Researcher: The target is an HTH crp-type domain-containing protein, possibly just one domain of it: MEKSMLLEIVGDSIENRVIDFLIEGVGIDYTKKDIADNSGISRPTLYKIFPKLVKQNIIKTTRTIGRVQLYSINTENEKVKALLKLEEFLIKKSFEEIEIKPRLKI

The starting nanobody, numbered sequentially like the target, is: QVQLVQSGGGLVQAGGSLRLSCAASVRTLIFRIMGWYRQAPGKQRELVADISLLGDTNYADSGKGRFTISRDNAKNTVYLQMNRLKPEDTAVYYCHALGRAAHLIEAWGQGTQVTVSS

Here is the predicted structure of the unmutated complex.
Amino acid sequence: MEKSMLLEIVGDSIENRVIDFLIEGVGIDYTKKDIADNSGISRPTLYKIFPKLVKQNIIKTTRTIGRVQLYSINTENEKVKALLKLEEFLIKKSFEEIEIKPRLKI
Amino acid sequence: QVQLVQSGGGLVQAGGSLRLSCAASVRTLIFRIMGWYRQAPGKQRELVADISLLGDTNYADSGKGRFTISRDNAKNTVYLQMNRLKPEDTAVYYCHALGRAAHLIEAWGQGTQVTVSS
């Protein structure tokens, strides 16, 4: 399992794994179960850190389906925006470093 | 695996406008950087414009002030509005996208001819 470029820079903590997954899924909302499963952490572990992330407005509520609340990364949060800009820089730098030139075909 | 499907383009007289569109075949991968390159006969492919996930834009000087890039993240689609077209804008226009993963994900569209007659 290979870490993302973002996670390699900011560190592989439990909170950062959750943030990294949600950043990968910008524009998509998830249940807490989905978040725990895809972040590779237990639901009890997620429950310990999740209220802080919501309080900091890093994660926002989106909708409720039945009794299940859904959540997404809050791209209006300035810390989230900073992380997305860092990721953009890393992606652009990686593209430039391998010097893949635009071509007419694949 | 991921395909970028372009639409728009064609023949237009100088001073006219065209809108190019490019949609990704998958919705679960939202590209972090999407943009447009163009290539005229005998010339190297050059950046026209790109746009980040957060909507930050970057324009090449040749189209600055005349071209507007935008994106719809829900549709994983990028647009290029080209106004006040000039004969020197004649080229094949290519959609380009860069995504995140453990390794770089890159995709190109099939190309769309834009021809501007005087």
């Amino acid at each position: 399992m290979e870490k993302s470029m973002l996670l390699e820079i900011v560190g592989d903590s439990i909170e950062n794994r959750v943030i990294d997954f949600l950043i990968e899924g910008v524009g998509i909302d998830y249940t807490k179960k989905d978040i725990a499963d895809n972040s590779g952490i237990s639901r009890p572990t997620l429950y310990k850190i999740f209220p802080k992330l919501v309080k900091q407005n890093i994660i926002k509520t989106t909708r409720t389906i039945g009794r299940v609340q859904l959540y997404s990364i809050n791209t209006e949060n300035e810390k989230v925006k900073a992380l997305l800009k860092l990721e953009e820089f890393l992606i652009k730098k990686s593209f430039e470093e391998i010097e893949i030139k635009p071509r007419l075909k694949i | 695996q991921v395909q970028l499907v372009q639409s728009g383009g064609g023949l237009v007289q100088a001073g006219g406008s065209l809108r190019l569109s490019c949609a990704a075949s998958v919705r679960t991968l939202i590209f972090r950087i999407m943009g447009w390159y163009r290539q005229a006969p005998g010339k190297q492919r050059e950046l026209v414009a790109d746009i980040s996930l957060l909507g930050d834009t970057n324009y090449a000087d040749s189209g600055k002030g005349r071209f507007t890039i935008s994106r719809d993240n829900a549709k994983n689609t990028v647009y290029l509005q080209m106004n006040r077209l000039k004969p020197e804008d004649t080229a094949v226009y290519y959609c380009h996208a860069l995504g995140r993963a453990a390794h770089l994900i890159e995709a190109w569209g099939q190309g769309t001819q834009v021809t501007v007659s005087s």

Modeller: Nothing here is measured; every structure and every effect on binding is a prediction.

Researcher: Would lysines in place of the binder's Arg32 and Arg100, tyrosine in place of Gly99 and tryptophan in place of Ala101 be a step backward?

Modeller: Yes, predicted binding worsens. Lys32, in CDR1, keeps arginine's salt bridge to target Glu87 and hydrogen bonds to the backbone of target Ile23 and Glu24. In CDR3, Trp101 meets target Glu24 and Tyr99 finds no steady partner. The pose shifts, and Lys100 lies against target Met5, giving up salt bridges to target Asp20 and Glu87. That loss may matter, but the substitutions can't be separated.

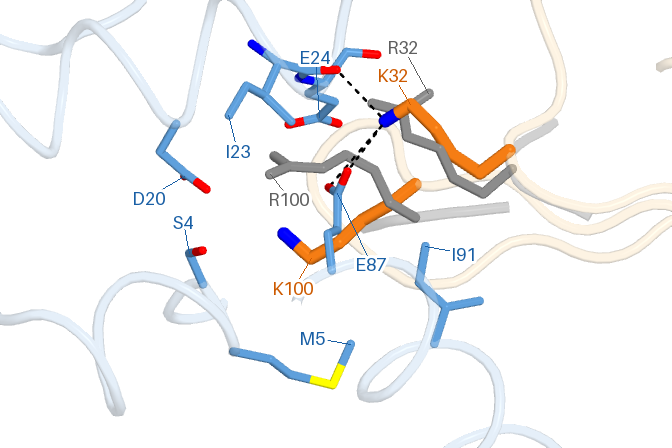
Lysines at 32 and 100 near target Asp20, Glu24 and Glu87, with old side chains gray, new ones orange and target residues blue. In every panel, a dashed line is a polar contact in that particular model; the text counts only contacts that most of the models share.

Researcher: Give a verdict on lysine in place of Ile33: tighter, looser or the same?

Modeller: Much looser, by prediction. Ile33 rests against target Glu88, Ile91 and Lys92, whereas the mutant has no reliable docking position. A long, charged chain probably suits this greasy contact poorly.

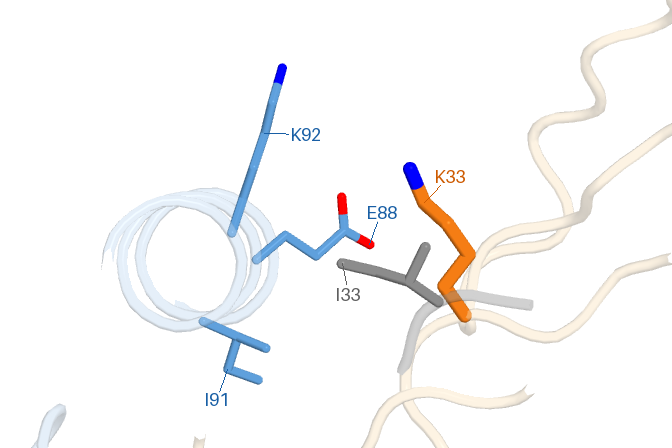
Lysine in place of Ile33, with target Glu88, Ile91 and Lys92.

Researcher: With serine in place of Arg32, glycine in place of Asp50, proline in place of Ser52 and glutamate in place of Asp56, does the binder hold on differently?

Modeller: Yes, its predicted hold is far weaker, and its placement uncertain. Serine and glycine cannot replace the salt bridges from Arg32 to target Glu87 and Asp50 to target Lys92. Those are plausible costs, though the other substitutions could contribute.

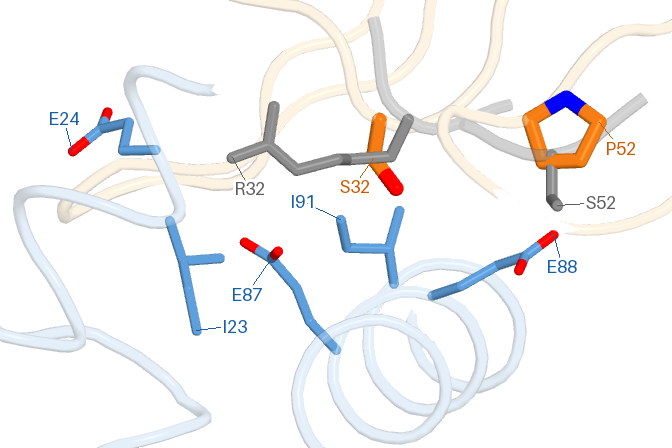
Serine at 32 and proline at 52, with target Glu24, Glu87 and Glu88.

Researcher: Does arginine in place of Leu54 bring stronger binding?

Modeller: No, computed binding weakens. This CDR2 leucine lies against Lys81, Leu84 and Lys85 on a target helix. Arginine gains a salt bridge to target Glu88 but loses the Lys81 contact. Leucine's fit against the lysines' hydrocarbon stems seems worth more than the added charge pair.

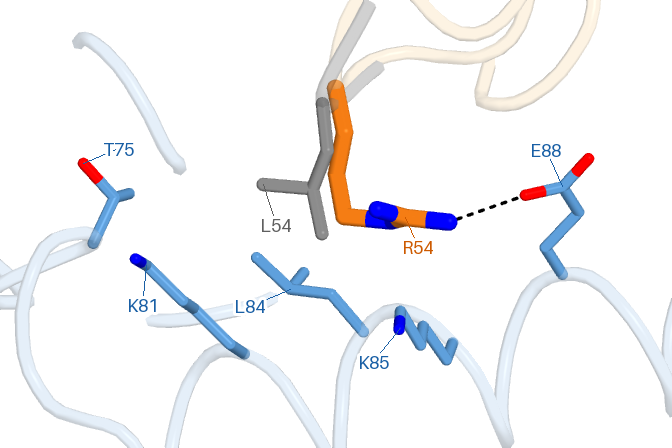
Arginine in place of Leu54, with target Lys81, Leu84, Lys85 and Glu88.

Researcher: I'm worried serine in place of Ile30 might wreck binding. Should I be?

Modeller: No, predicted binding hardly changes. Ile30 only grazes target Val26, so serine's lack of a steady contact probably costs little. The starting nanobody remains the best design so far.

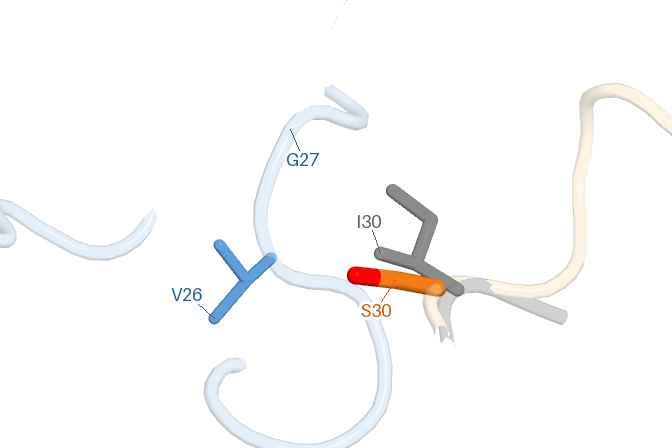
Serine in place of Ile30, beside target Val26 and Gly27.

Researcher: Would isoleucine in place of Arg32, with lysine in place of Arg100, be a step backward?

Modeller: Yes, a large one in the model. The pose shifts, yet Lys100 still pairs with target Asp20 and Glu87. Ile32 touches target Glu88 and Ile91 but cannot supply the former salt bridge or hydrogen bonds, suggesting that position 32 needs more than a hydrophobic contact.

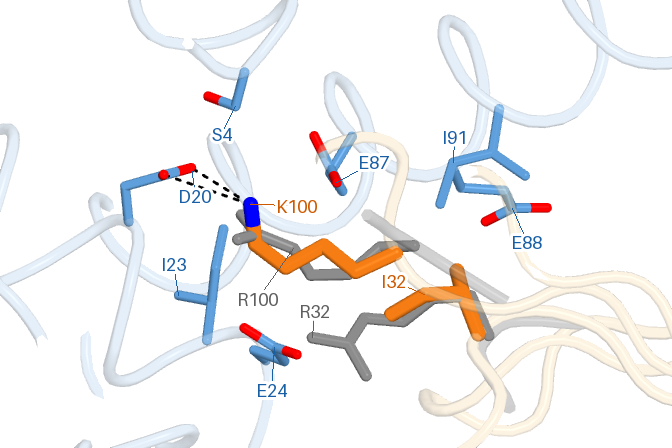
Isoleucine at 32 and lysine at 100, with target Asp20, Glu87 and Ile91.

Researcher: Your verdict on glutamines in place of Thr28 and Leu53, leucine in place of Ile33 and isoleucine in place of Gly99?

Modeller: Predicted to be far looser, with no dependable pose. Glutamine puts a polar group where Leu53 meets target Val26 and Leu84, while leucine changes the branching at 33, beside target Ile91. Either could hurt, but neither is tested alone.

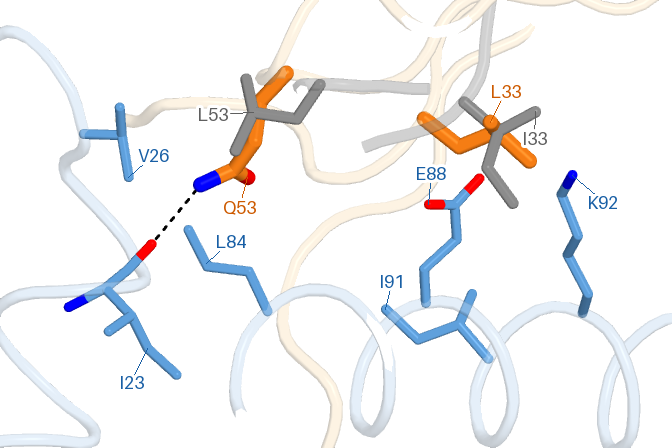
Leucine at 33 and glutamine at 53, with target Val26, Leu84 and Ile91.

Researcher: If we swap in arginine in place of Thr28 and lysine in place of Arg32, does the hold change?

Modeller: Yes, it is predicted to hold better, and both substitutions carry forward. Lys32 preserves the bonds to target Ile23, Glu24 and Glu87, while Arg28, like threonine, only brushes target Ile28. Binder Ile30 now settles against target Gly25 and Val26. CDR1 may sit more snugly, though neither substitution can claim sole credit.

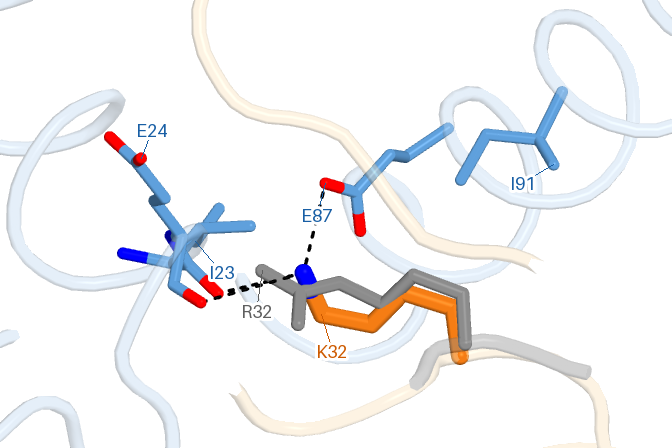
Lysine in place of Arg32, with target Ile23, Glu24, Glu87 and Ile91.

Researcher: Does glycine in place of Ala102 bind more strongly than the best design so far?

Modeller: Yes, stronger binding is predicted, so Gly102 stays. Alanine skims the target's N-terminal residues, whereas glycine's backbone hydrogen-bonds to target Glu24. Glycine's flexibility may let CDR3 reach that partner, apparently outweighing the loss of Ile30's new contacts.

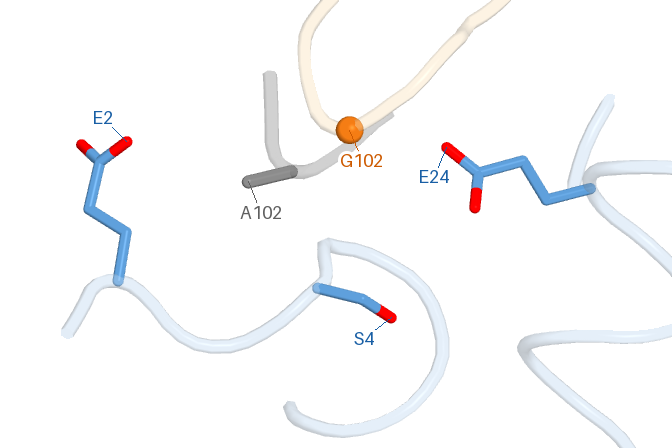
Glycine in place of Ala102, with target Glu2, Ser4 and Glu24.

Researcher: Should I worry about asparagine in place of Asp56 and histidine in place of Glu106?

Modeller: No, modelled binding is about the same, and neither is kept. Asn56 gives up the salt bridge that aspartate now makes to target Lys85, while His106 lies against target Phe95 as glutamate does. Neither acid looks essential, although opposing effects could cancel.

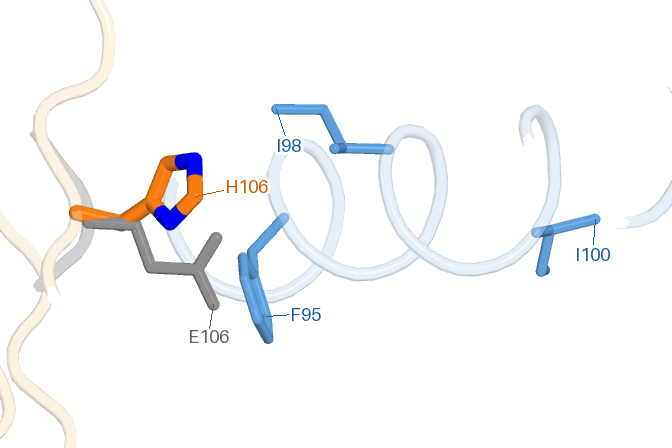
Histidine in place of Glu106, near target Phe95.

Researcher: Would lysine in place of Arg100 and isoleucine in place of Glu106 set us back?

Modeller: Yes, predicted binding worsens. Ile106 still meets target Phe95. Lys100 keeps both salt bridges and gains a hydrogen bond to target Ser4, but loses arginine's bond to the target Asp20 backbone and its packing against target Glu24 and Glu87. Arginine's broad, flat tip may offer more than charge, though Ile106 could share the blame.

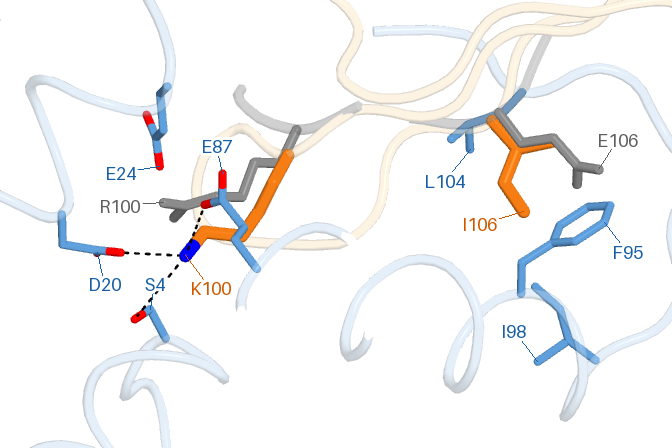
Lysine at 100 and isoleucine at 106, with target Asp20, Glu87 and Phe95.

Researcher: Glutamine in place of Lys32: tighter, looser or the same?

Modeller: Far looser, the model says. Glutamine still touches target Glu87 and Ile91, but loses the salt bridge and the hydrogen bonds to the target Ile23 and Glu24 backbone. This single substitution suggests that the site needs a long, positively charged side chain.

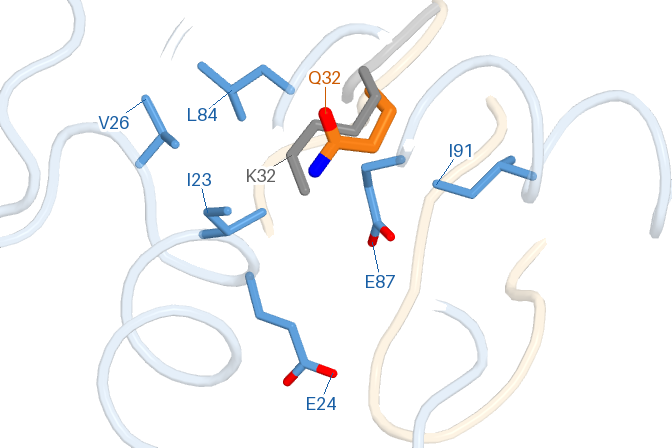
Glutamine in place of Lys32, with target Ile23, Glu24, Glu87 and Ile91.

Researcher: Does the binder hold differently with proline in place of Lys32 and arginine in place of Gly102?

Modeller: Yes, it is expected to lose much of its hold. The pose shifts, Pro32 retains only the contact with target Ile91, and Arg102 loses glycine's bond to target Glu24. Both positions therefore stop bonding to the same stretch of target, a likely cause.

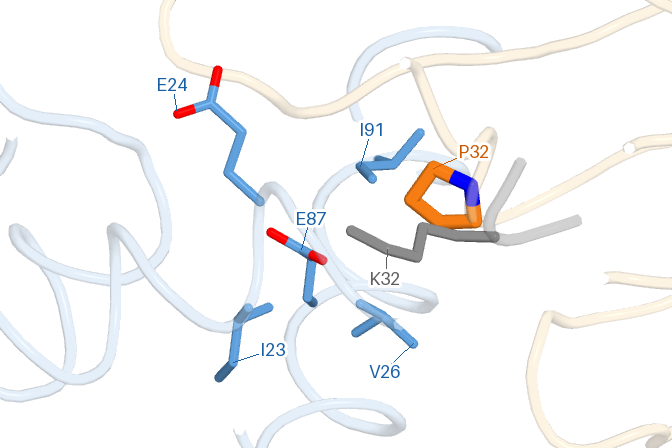
Proline in place of Lys32, with target Ile23, Glu24, Glu87 and Ile91.

Researcher: Do arginine in place of Leu54 and aspartate in place of Leu98 strengthen binding?

Modeller: No, predicted binding weakens greatly, and no pose is trustworthy. Arg54 is already unfavorable alone in the starting design. Aspartate probably adds to the damage by putting a charge where Leu98 covers the hydrophobic target residues Ile91 and Phe95.

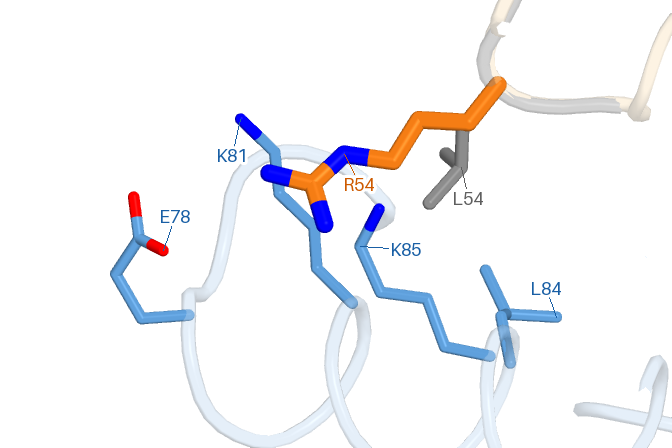
Arginine at 54, laid onto the earlier design's pose, with target Lys81, Leu84 and Lys85.

Researcher: Might serine in place of Ala101 wreck binding?

Modeller: No, it leaves predicted binding much as it is. Ala101's backbone hydrogen-bonds to target Glu24 in the best design so far, and serine makes only slight contact there, so that bond seems dispensable. Alanine stays.

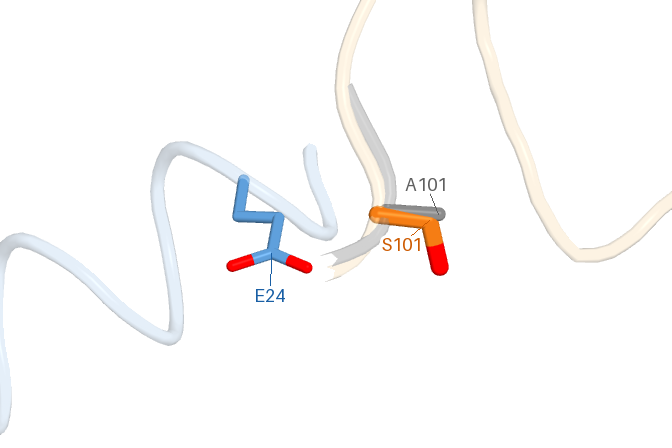
Serine in place of Ala101, beside target Glu24.

Researcher: Would histidine in place of Ile33, tryptophans in place of Leu98 and Leu104, and tyrosine in place of Ala101 be a step backward?

Modeller: Yes, predicted binding is far worse, without a credible pose. Ile33, Leu98 and Leu104 together cover the target helix around Ile91 and Phe95. So many rigid rings may crowd that surface, but no single culprit emerges.

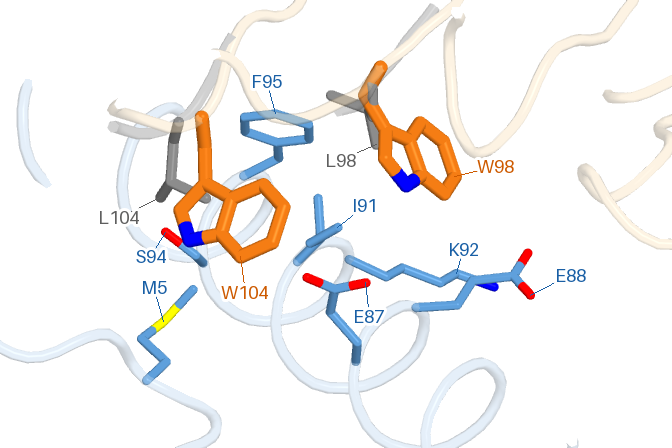
Tryptophans at 98 and 104, with target Ile91, Ser94 and Phe95.

Researcher: What is the verdict on tyrosine in place of Leu54 and isoleucine in place of Ala101?

Modeller: Looser, as modelled. Tyr54 keeps target Leu84 but loses target Lys81 and Lys85, and Ile101 loses the bond to target Glu24. Since serine at 101 sheds that bond harmlessly, tyrosine's fit is the likelier problem.

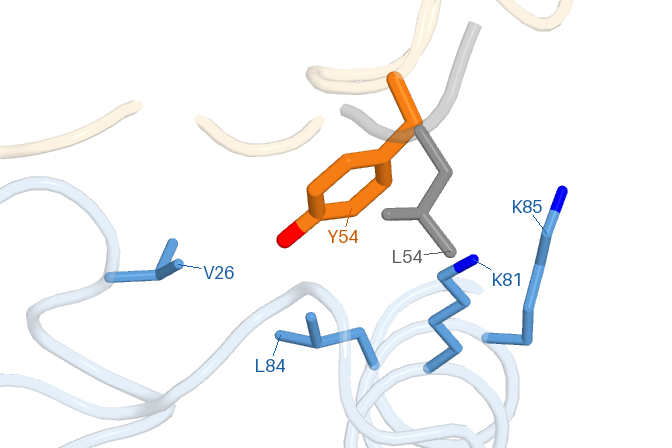
Tyrosine in place of Leu54, with target Lys81, Leu84 and Lys85.

Researcher: Does the hold change with tyrosines in place of Ile33 and Ser52, asparagine in place of Ala101 and glutamine in place of Leu104?

Modeller: Yes, the predicted hold is much weaker. In a shifted pose, Tyr52 takes over Ile33's patch while Tyr33 moves to target Phe95. Asn101 and Gln104 meet the target's N-terminus, and binder Asp50 loses its salt bridge to target Lys92. The new contacts apparently cannot repay those displaced.

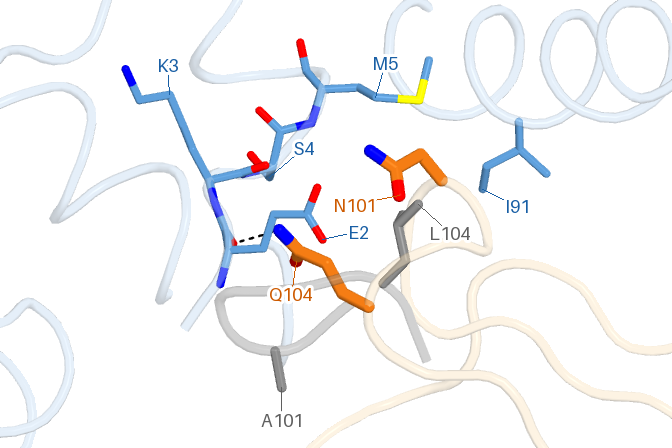
Asparagine at 101 and glutamine at 104 near target Glu2, Lys3 and Met5, with the old binder laid onto the new pose.

Researcher: Do phenylalanine in place of Leu29, proline in place of Phe31, valine in place of Ile33 and arginine in place of Ala101 bring stronger binding?

Modeller: Yes, computed binding strengthens, and all four are kept. Val33 retains target Glu88 and Lys92 but lets go of target Ile91, which binder Leu104 now reaches. Binder Arg28 gains a hydrogen bond to the target Asp29 backbone, despite nearing the positive target Arg63. Phe29 and Arg101 make only glancing contacts, and Pro31 no steady one. CDR1 may be reshaped, but the contacts don't reveal which substitution helps.

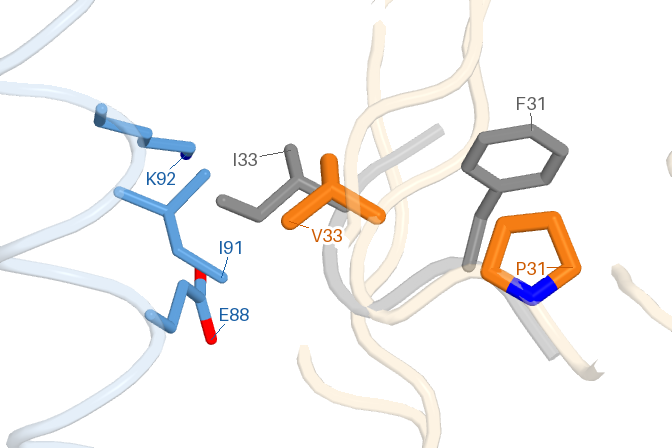
Valine at 33 and proline at 31, with target Glu88, Ile91 and Lys92.

Researcher: Which design is best overall?

Modeller: That mutant, with a confidently modelled interface and far better predicted binding than the start. It carries Arg28, Phe29, Pro31, Lys32, Val33, Arg101 and Gly102: QVQLVQSGGGLVQAGGSLRLSCAASVRRFIPKVMGWYRQAPGKQRELVADISLLGDTNYADSGKGRFTISRDNAKNTVYLQMNRLKPEDTAVYYCHALGRRGHLIEAWGQGTQVTVSS

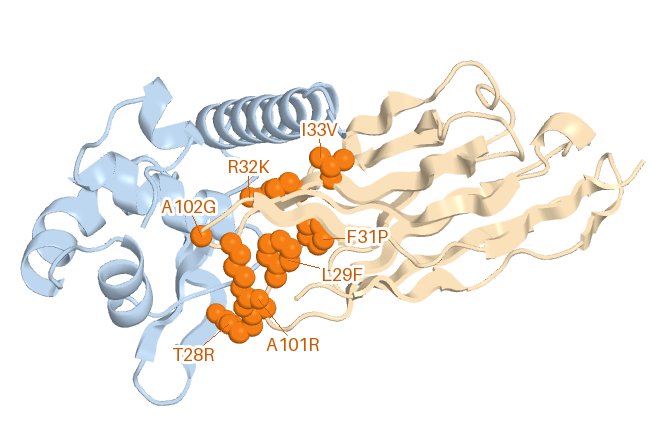
The final complex, with the target pale blue, the binder pale orange and side chains that differ from the start as orange spheres.

Researcher: What does this target want from a binder?

Modeller: The predictions favor positive side chains facing the target's acidic Asp20, Glu24 and Glu87. Binder position 32 needs lysine or arginine, which also reach the target backbone, and 100 seems to prefer arginine. Glycine at 102 allows another bond to target Glu24.

Along the target helix from Lys81 to Phe95, they favor compact hydrophobic residues: isoleucine or valine at 33 and leucines at 54, 98 and 104, with Asp50 pairing with target Lys92. Binder positions 30, 56, 101 and 106 look more forgiving. Avoid removing the charge at 32, or putting charges or bulky rings at those hydrophobic positions, although much of the evidence there comes from combined substitutions.